Editing a Nanobody Against an Actinomycetota Toxin

The surface that this nanobody covers on its target, a toxin from Actinomycetota, is a largely hydrophobic patch of β-strands beside the end of a helix. Polar side chains and exposed backbone groups line its rim.

Target sequence: MEVLRSAFRHGILTEDIHHAVRYSLVLEQIGEDPVRYLVLGPACSGRLLELVVLDRPQGPAVIHAMGMRPKYQRLLPKGGSR

Starting nanobody: QLQLQESGPGLVKPSETLSLTCTVSGGSISSSFLSWGWIRQPPGKGLEWIGDIESSGSTNYNPSLENRVTISVDTSKNQFSLKLSSVTAADTAVYYCARTGPYNTNRLGGHVRGQGTLVTVSS

Backbone model:
């Protein structure tokens, strides 16, 4: 999996990007032409990240990575309802 | 909205081959990022990963089952399948198809999984 230059804009380390993909909690399609996925998962520290992954013929590419914004909280798996 | 649906016989005789098909709708099975897999849950037990397949045809199998398992993909029908040979009563379980993540992750279908179909192995 390739990590493109645009994914480093918010200072997320490559190691944390791979960790968040590996242990992803959410993976949803958010676009087409080309297919794009929203990925929510933890950095190595446990901090939740949001990524955008492009599904290219030559292989997947991470094009965006940052700390997960609050608007995505509702997509996370529920441990229990309150 | 991606959906997965299992289909196939609910009853299989011992020593025969269990055969299931998963139909994917609301999205394409072709991906350079994701894989497609099979999981089972025997009565009263936890989930067991069986294997997965990339749209390229590359497979990964649970070592405990690999001698009996074949997973295949048909991109023209947007389907993938499971064949488990030489079944016994121990293979009685609810079988789920699932979208699995990259790096051999999410093998238990944490993102997207079908409803499941009970397959009983019985004389």
């Amino acid at each position: 999996m390739e990590v493109l230059r645009s994914a480093f804009r918010h200072g997320i380390l490559t190691e944390d990007i791979h960790h968040a993909v590996r242990y992803s909690l959410v993976l949803e399609q958010i676009g087409e032409d080309p297919v794009r996925y929203l990925v929510l998962g933890p950095a190595c520290s446990g901090r939740l990240l949001e990524l955008v992954v492009l599904d290219r013929p030559q292989g997947p590419a991470v094009i965006h990575a940052m700390g997960m914004r609050p608007k995505y909280q509702r997509l996370l798996p529920k441990g229990g309802s309150r | 909205q991606l959906q997965l649906q299992e289909s196939g016989p609910g009853l299989v005789k011992p020593s025969e081959t269990l055969s299931l098909t998963c139909t994917v709708s609301g999205g394409s099975i072709s991906s350079s990022f994701l894989s497609w897999g099979w999981i089972r849950q025997p009565p009263g037990k936890g989930l067991e990963w069986i294997g997965d397949i990339e749209s390229s045809g590359s497979t990964n199998y649970n070592p405990s089952l690999e001698n009996r398992v074949t997973i295949s993909v048909d991109t023209s029908k947007n389907q993938f399948s499971l064949k488990l040979s030489s079944v016994t009563a121990a293979d009685t379980a609810v079988y789920y198809c699932a979208r699995t993540g990259p790096y051999n992750t999410n093998r238990l279908g944490g993102h997207v999984r079908g409803q499941g179909t009970l397959v009983t192995v019985s004389s």

Residues are numbered sequentially along each chain, not by an antibody scheme. Every structure and outcome here reflects a model's prediction, not a laboratory measurement.

In the starting design, Ser31 and Ser32 of the binder's CDR1 loop hydrogen-bond to target Asp55. Binder Phe33 sits among target Val21, Leu27, Tyr37, Val39, Val53 and Pro60, with binder Leu34 alongside. From CDR3, Pro102, Tyr103 and Thr105 meet the target helix, while Arg99 and His111 reach the stretch from target Ser24 to Leu27. Each mutant is made by editing the running best, initially this starting nanobody.

The first mutant, Arg99Tyr with Pro102Val, is predicted to stabilize the complex. Tyr99 still rests against target Leu27 but loses arginine's hydrogen bond to its backbone, and Val102 gives up proline's contact with target Val21. The binder shifts, and its Asn104 gains a hydrogen bond to target Ser24. Removing a rigid proline may let CDR3 settle differently, although this pair cannot separate the edits. Both are carried forward.

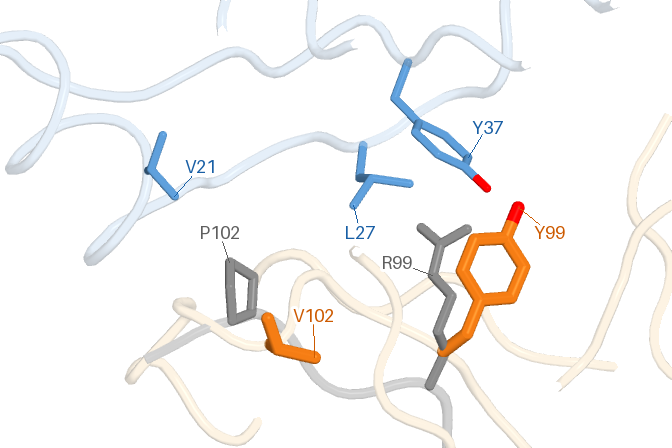
Arg99Tyr and Pro102Val near target Val21, Leu27 and Tyr37, with old side chains gray, new ones orange and target residues blue. These views use one predicted model apiece and draw its polar contacts as dashes; the description keeps to bonds found in a majority of the models.

Ser31Lys with Tyr103Leu is far inferior by the score. The edits remove a hydroxyl that bonds to target Asp55 and a ring that lies against target Met1, Val21 and Pro60. The mutant cannot be placed reliably, so its new contacts are unknown, and it is discarded.

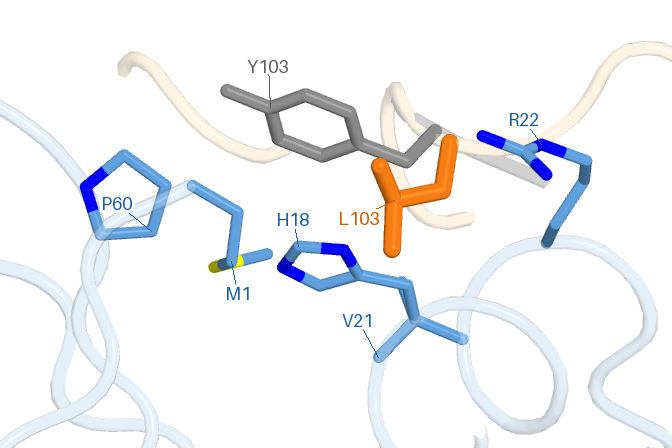
Tyr103Leu, laid onto the earlier design's pose, near target Met1, Val21 and Pro60.

Tyr99Arg, a reversion, is superior by the score and joins the running best. Arginine keeps the contact with target Leu27 and restores the bond to its backbone, while binder His111 gains bonds to target Ser24. A long, flexible hydrogen-bond donor apparently suits this strand better than a ring does. Only Pro102Val now differs from the start, so it accounts for the net gain so far.

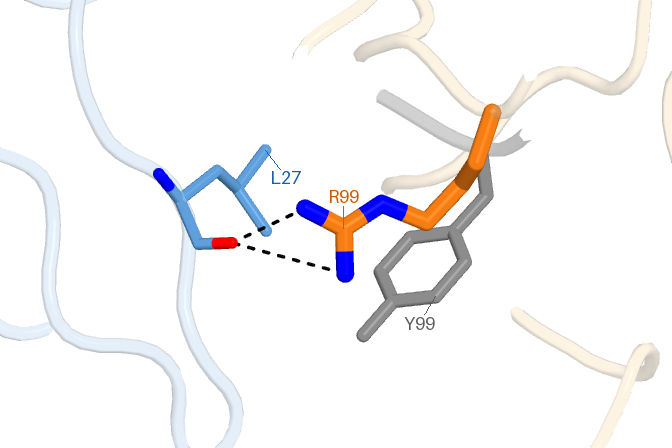
Tyr99Arg beside target Leu27.

Ser32Phe leaves the predicted stability about unchanged. The binder's backbone still bonds to target Asp55, but serine's other bonds, to Asp55 and the target Arg56 backbone, give way to ring packing against target Arg56 and Pro57. The new packing may offset the lost polar contacts. The running best keeps serine.

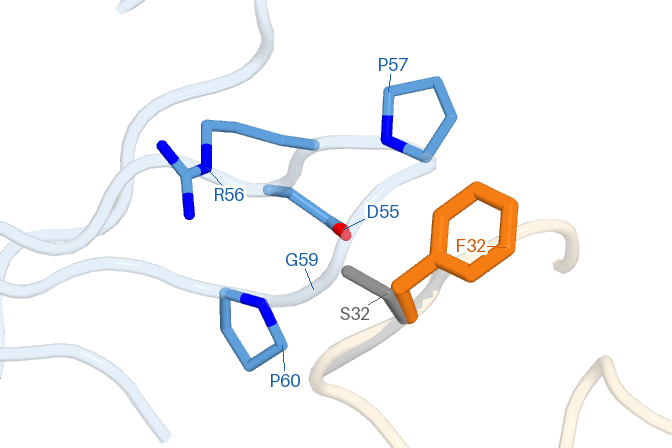
Ser32Phe beside target Asp55, Arg56 and Pro57.

Together, Phe33Ala and Tyr103Phe are predicted to destabilize the complex greatly, and no dependable binding geometry emerges. Alanine is too small to fill the hydrophobic site of Phe33, and Phe103 lacks the hydroxyl that likely supplies tyrosine's bond to the target Met1 backbone. Either loss could matter, and neither edit is kept.

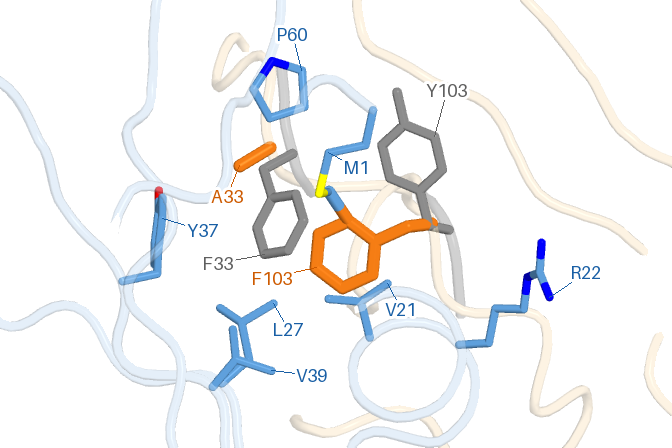
Phe33Ala and Tyr103Phe among target Met1, Val21, Leu27, Tyr37, Val39 and Pro60.

Phe33Ile alone is far inferior by the score and is rejected. Isoleucine reaches target Met1, Tyr37 and Val53 but loses Val21, Leu27, Val39 and Pro60. Hydrophobicity thus seems insufficient here: a short, branched side chain cannot span the site as a broad ring does.

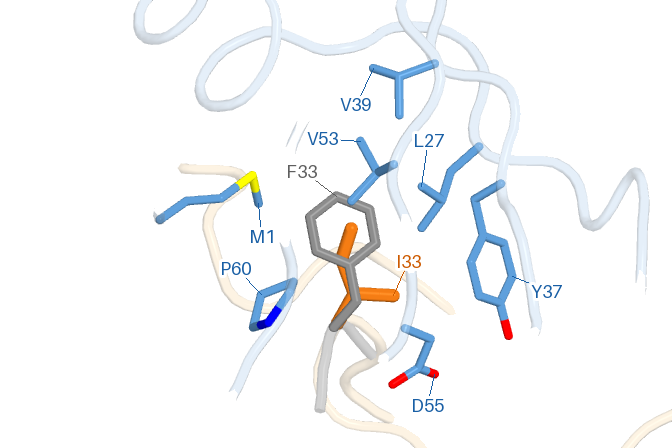
Phe33Ile among target Leu27, Tyr37, Val39, Val53 and Pro60.

The mutant bearing Ser32Thr and Gly109Ala is predicted to stabilize the complex and becomes the running best. Threonine preserves serine's bonds to target Asp55 and Arg56 and adds contact with target Pro57, plausibly through its extra methyl group. Position 109, in CDR3, makes no lasting target contact before or after. Alanine might stiffen that loop, but each edit's share is unknown.

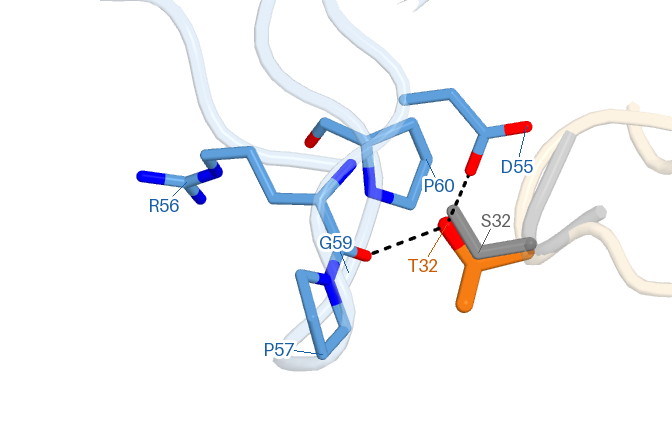
Ser32Thr beside target Asp55, Arg56, Pro57 and Gly59.

For Arg99Glu with Thr105Tyr, the prediction is a large destabilization. Tyr105 retains the backbone-to-backbone bond with target Arg22 and adds contact with target Tyr23. Glu99, however, only grazes target Leu27, and its carboxylate cannot replace arginine as a hydrogen-bond donor. That is a plausible cost, though not an isolated one. The pair is dropped.

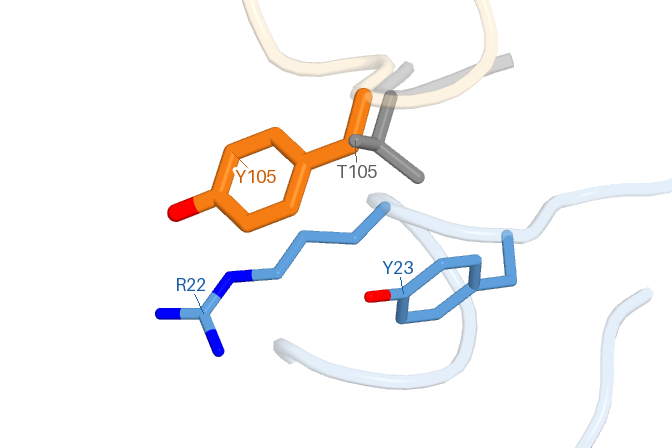
Thr105Tyr beside target Arg22 and Tyr23.

Thr32Ser with Thr105Pro is much inferior by the score and is set aside. Ser32 keeps its hydrogen bonds but loses target Pro57. Pro105 still touches target Arg22, yet their backbone bond disappears, as might be expected of a residue with no amide hydrogen. Neighboring binder residues Tyr103 and Asn104 also lose contacts, suggesting a wider disturbance of the loop.

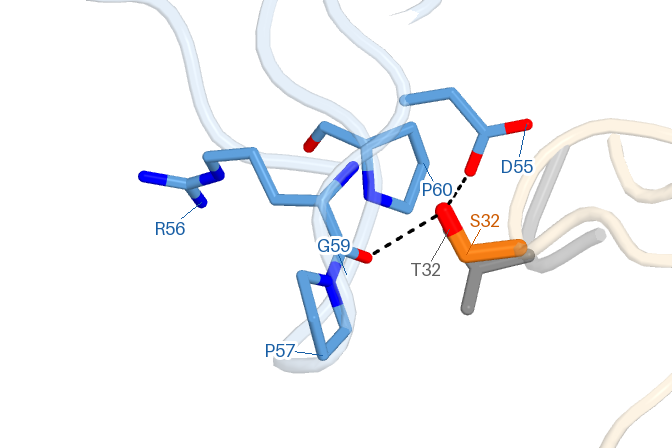
Thr32Ser beside target Asp55, Arg56, Pro57 and Gly59.

Combining Arg99Trp and Asn104Ile is predicted to destabilize the complex strongly. Tryptophan lies against target Leu27 without bonding to its backbone, and isoleucine trades asparagine's bonds to target Ser24 for glancing contacts. Both edits exchange hydrogen bonds for hydrophobic bulk, though they need not be equally costly. Neither is retained.

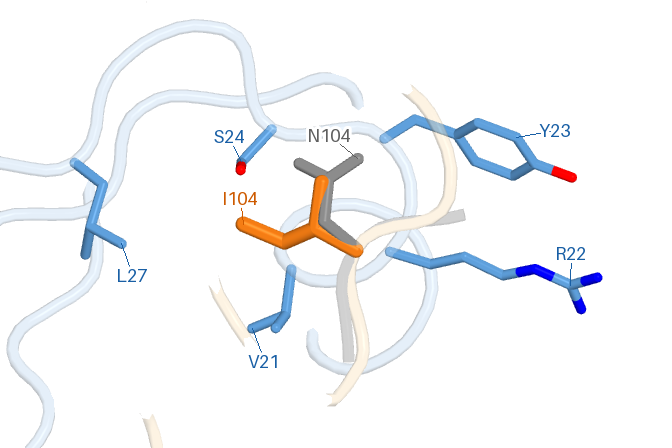
Asn104Ile near target Val21, Arg22, Ser24 and Leu27.

Leu34Phe with Tyr103Met is far inferior to the running best by the score. Phe34 meets the same target residues as leucine, Leu27 and Tyr37, but binder Phe33 loses target Val39, perhaps through crowding. Met103 leaves target Met1, Val21 and Pro60 for His18. Both aromatic contact sites are therefore disturbed, and the mutant is discarded.

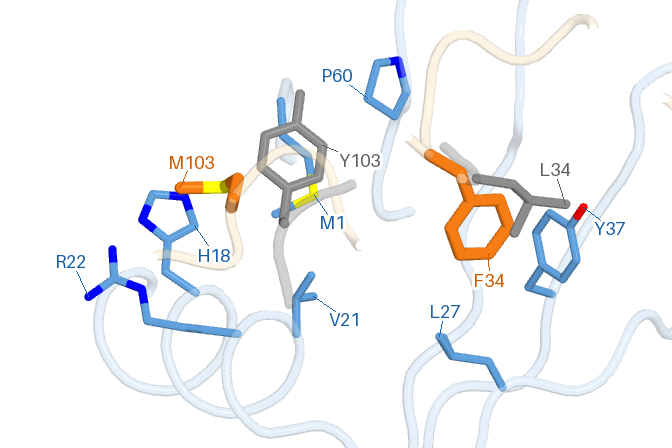
Tyr103Met and Leu34Phe near target Met1, His18, Val21, Leu27 and Tyr37.

With Gly101Ile and His111Tyr, the modelled complex is greatly destabilized, so neither edit is kept. Ile101 presses against target Leu27, which glycine only brushes, and Tyr111 keeps histidine's bonds to target Ser24 while adding target Leu25. Binder Asn104 loses its bond to the Ser24 backbone, but the contacts do not explain so large a setback.

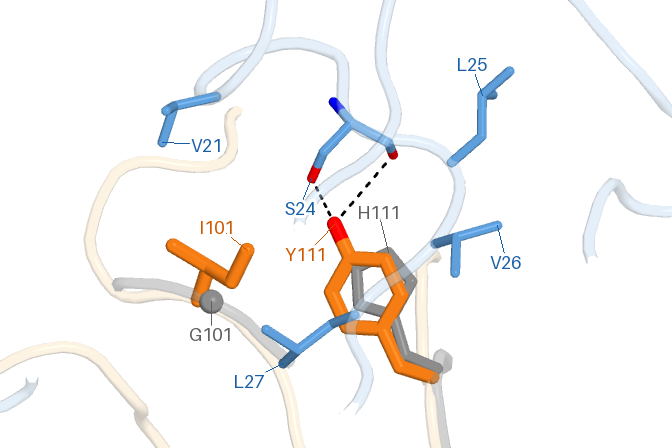
His111Tyr and Gly101Ile along target Ser24, Leu25, Val26 and Leu27.

Tyr103Arg with His111Lys is far inferior by the score and is rejected. Neither new side chain holds on to the target, the binder shifts, and its Asn104 and Thr105 lose their bonds to target Ser24 and Arg22. Flexible, charged chains seem poor substitutes for rings that cover nonpolar surface.

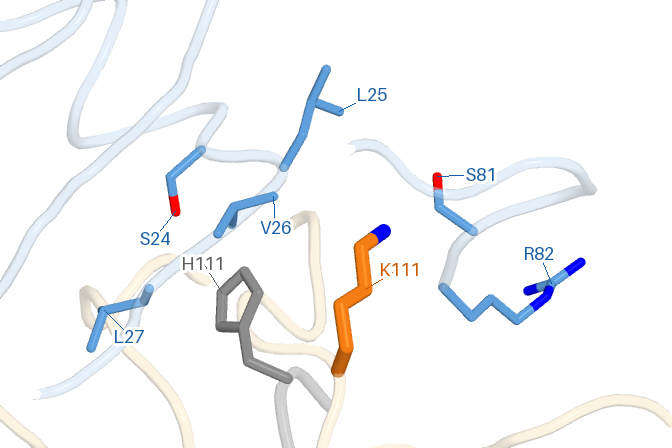
His111Lys near target Ser24, Leu25, Val26 and Leu27.

The pair Arg99Leu and Thr105Arg is predicted to destabilize the complex severely. Leucine touches target Leu27 but has no side-chain donor for its backbone, and position 105 loses its hold on target Arg22. The binder moves, with further losses at its Tyr103 and Asn104. The running best stands.

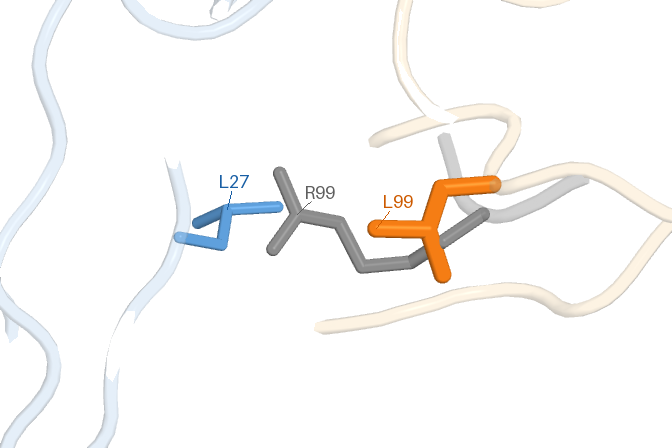
Arg99Leu beside target Leu27, with the old binder laid onto the new pose.

Tyr103Arg with Thr105Arg is inferior by the score and is not kept. Arg103 loses tyrosine's packing and merely skims target Arg22. Arg105 keeps the backbone bond to Arg22 and reaches target Tyr23, but brings two positive charges together. The penalty is smaller than in the preceding two mutants, suggesting that His111Lys and Arg99Leu contribute to the losses there.

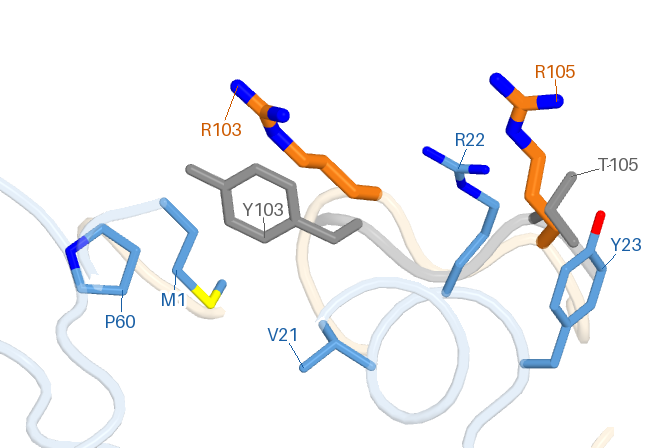
Tyr103Arg and Thr105Arg near target Met1, Val21, Arg22 and Tyr23.

Asn104Leu is about level with the running best by the score and is not adopted. Leucine gives up the bonds to target Ser24 and makes only faint contacts nearby. Those bonds therefore seem dispensable, which casts more suspicion on Arg99Trp in its earlier pairing with Asn104Ile.

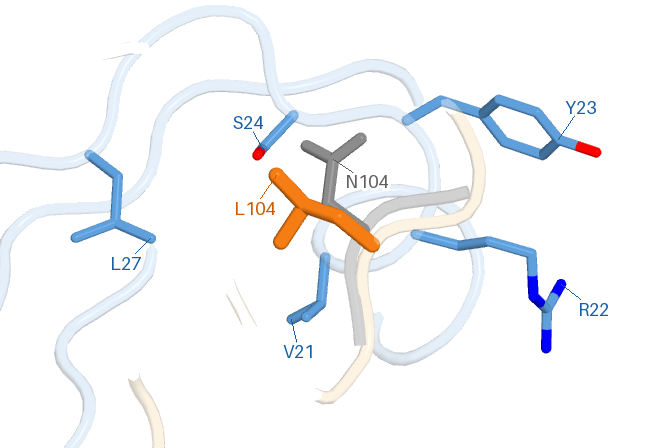
Asn104Leu near target Val21, Arg22, Ser24 and Leu27.

Ser31Ile with Arg99Glu is predicted to destabilize the complex greatly and is dropped. Isoleucine cannot reproduce serine's bond to target Asp55, nor glutamate arginine's bond to the target Leu27 backbone. Both loops may lose an attachment, but the mutant's placement is too uncertain to confirm this.

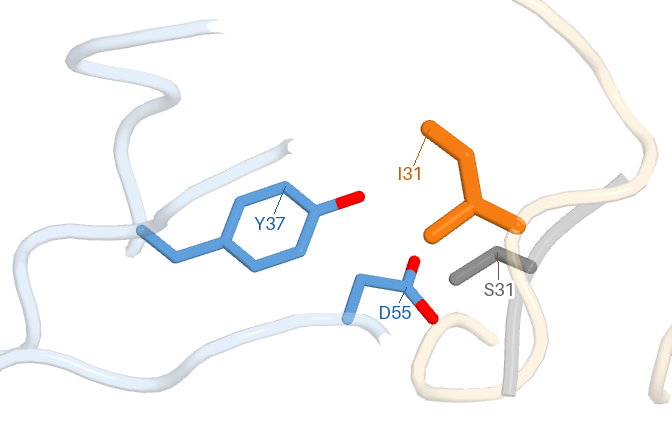
Ser31Ile, laid onto the earlier design's pose, near target Tyr37 and Asp55.

Arg99Glu with Tyr103Asp is much inferior by the score, again without a trustworthy binding geometry. Carboxylates replace the donor to target Leu27 and the ring against target Met1, Val21 and Pro60. Stripping water from these charges beside nonpolar surface is probably costly. The running best is unchanged.

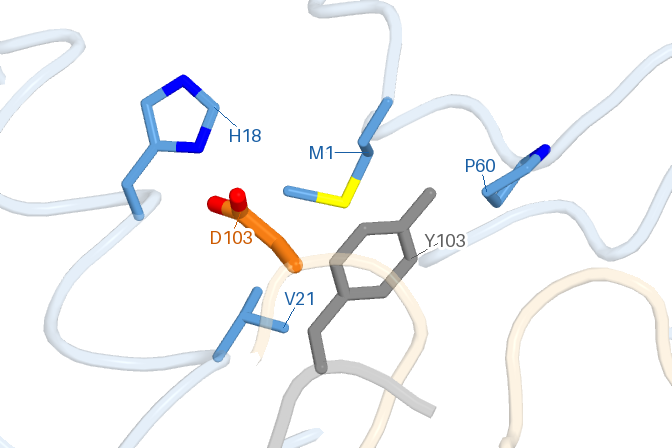
Tyr103Asp near target Met1, His18, Val21 and Pro60.

Gly101Asn with Val102Arg is predicted to stabilize the complex, and both edits are kept. Where glycine only brushes target Leu27, asparagine bonds to target Ser24 and the backbone of target Val21. Arg102, like valine, has no persistent target contact, and binder Tyr103 loses its bond to target Met1 while keeping its packing. The new amide bonds offer a likely explanation, although an indirect contribution from Arg102 cannot be excluded.

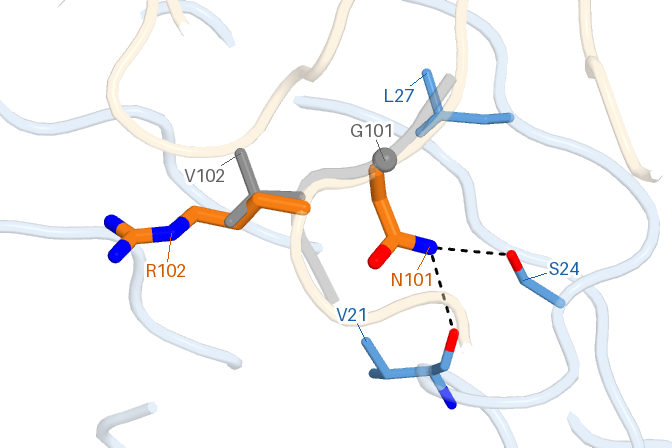
Gly101Asn and Val102Arg near target Val21, Ser24 and Leu27.

The best design overall carries Ser32Thr, Gly101Asn, Pro102Arg and Gly109Ala. It is far superior to the start by the score, and its interface is predicted with confidence.

Final nanobody: QLQLQESGPGLVKPSETLSLTCTVSGGSISSTFLSWGWIRQPPGKGLEWIGDIESSGSTNYNPSLENRVTISVDTSKNQFSLKLSSVTAADTAVYYCARTNRYNTNRLAGHVRGQGTLVTVSS

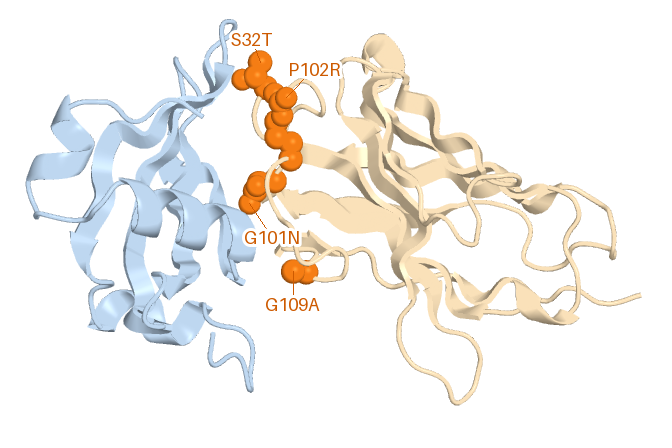
The whole final complex, with the target pale blue, the binder pale orange and side chains that differ from the start as orange spheres.

Against this target, the predictions favor aromatic packing surrounded by hydrogen bonds, many to the target's backbone. Single edits give the clearest support to binder Phe33, which spans the hydrophobic patch, and Arg99, which bonds to the target Leu27 backbone. Paired edits also argue for keeping binder Tyr103 against target Met1, Val21 and Pro60, binder His111 along target Ser24 to Leu27, and binder Thr105 with its backbone bonded to target Arg22.

At the rim, the predictions favor compact polar side chains: binder Ser31 and Thr32 facing target Asp55, and binder Asn101 facing target Val21 and Ser24. Binder positions 32 and 104 tolerate a hydrophobic replacement without gaining from it, and position 102 fares better without proline. The changes to avoid are a smaller side chain at 33, loss of arginine at 99 and, on the weaker evidence of pairs, charged or nonaromatic residues at 103, proline or arginine at 105, and extra hydrophobic bulk at 34, 101 or 111.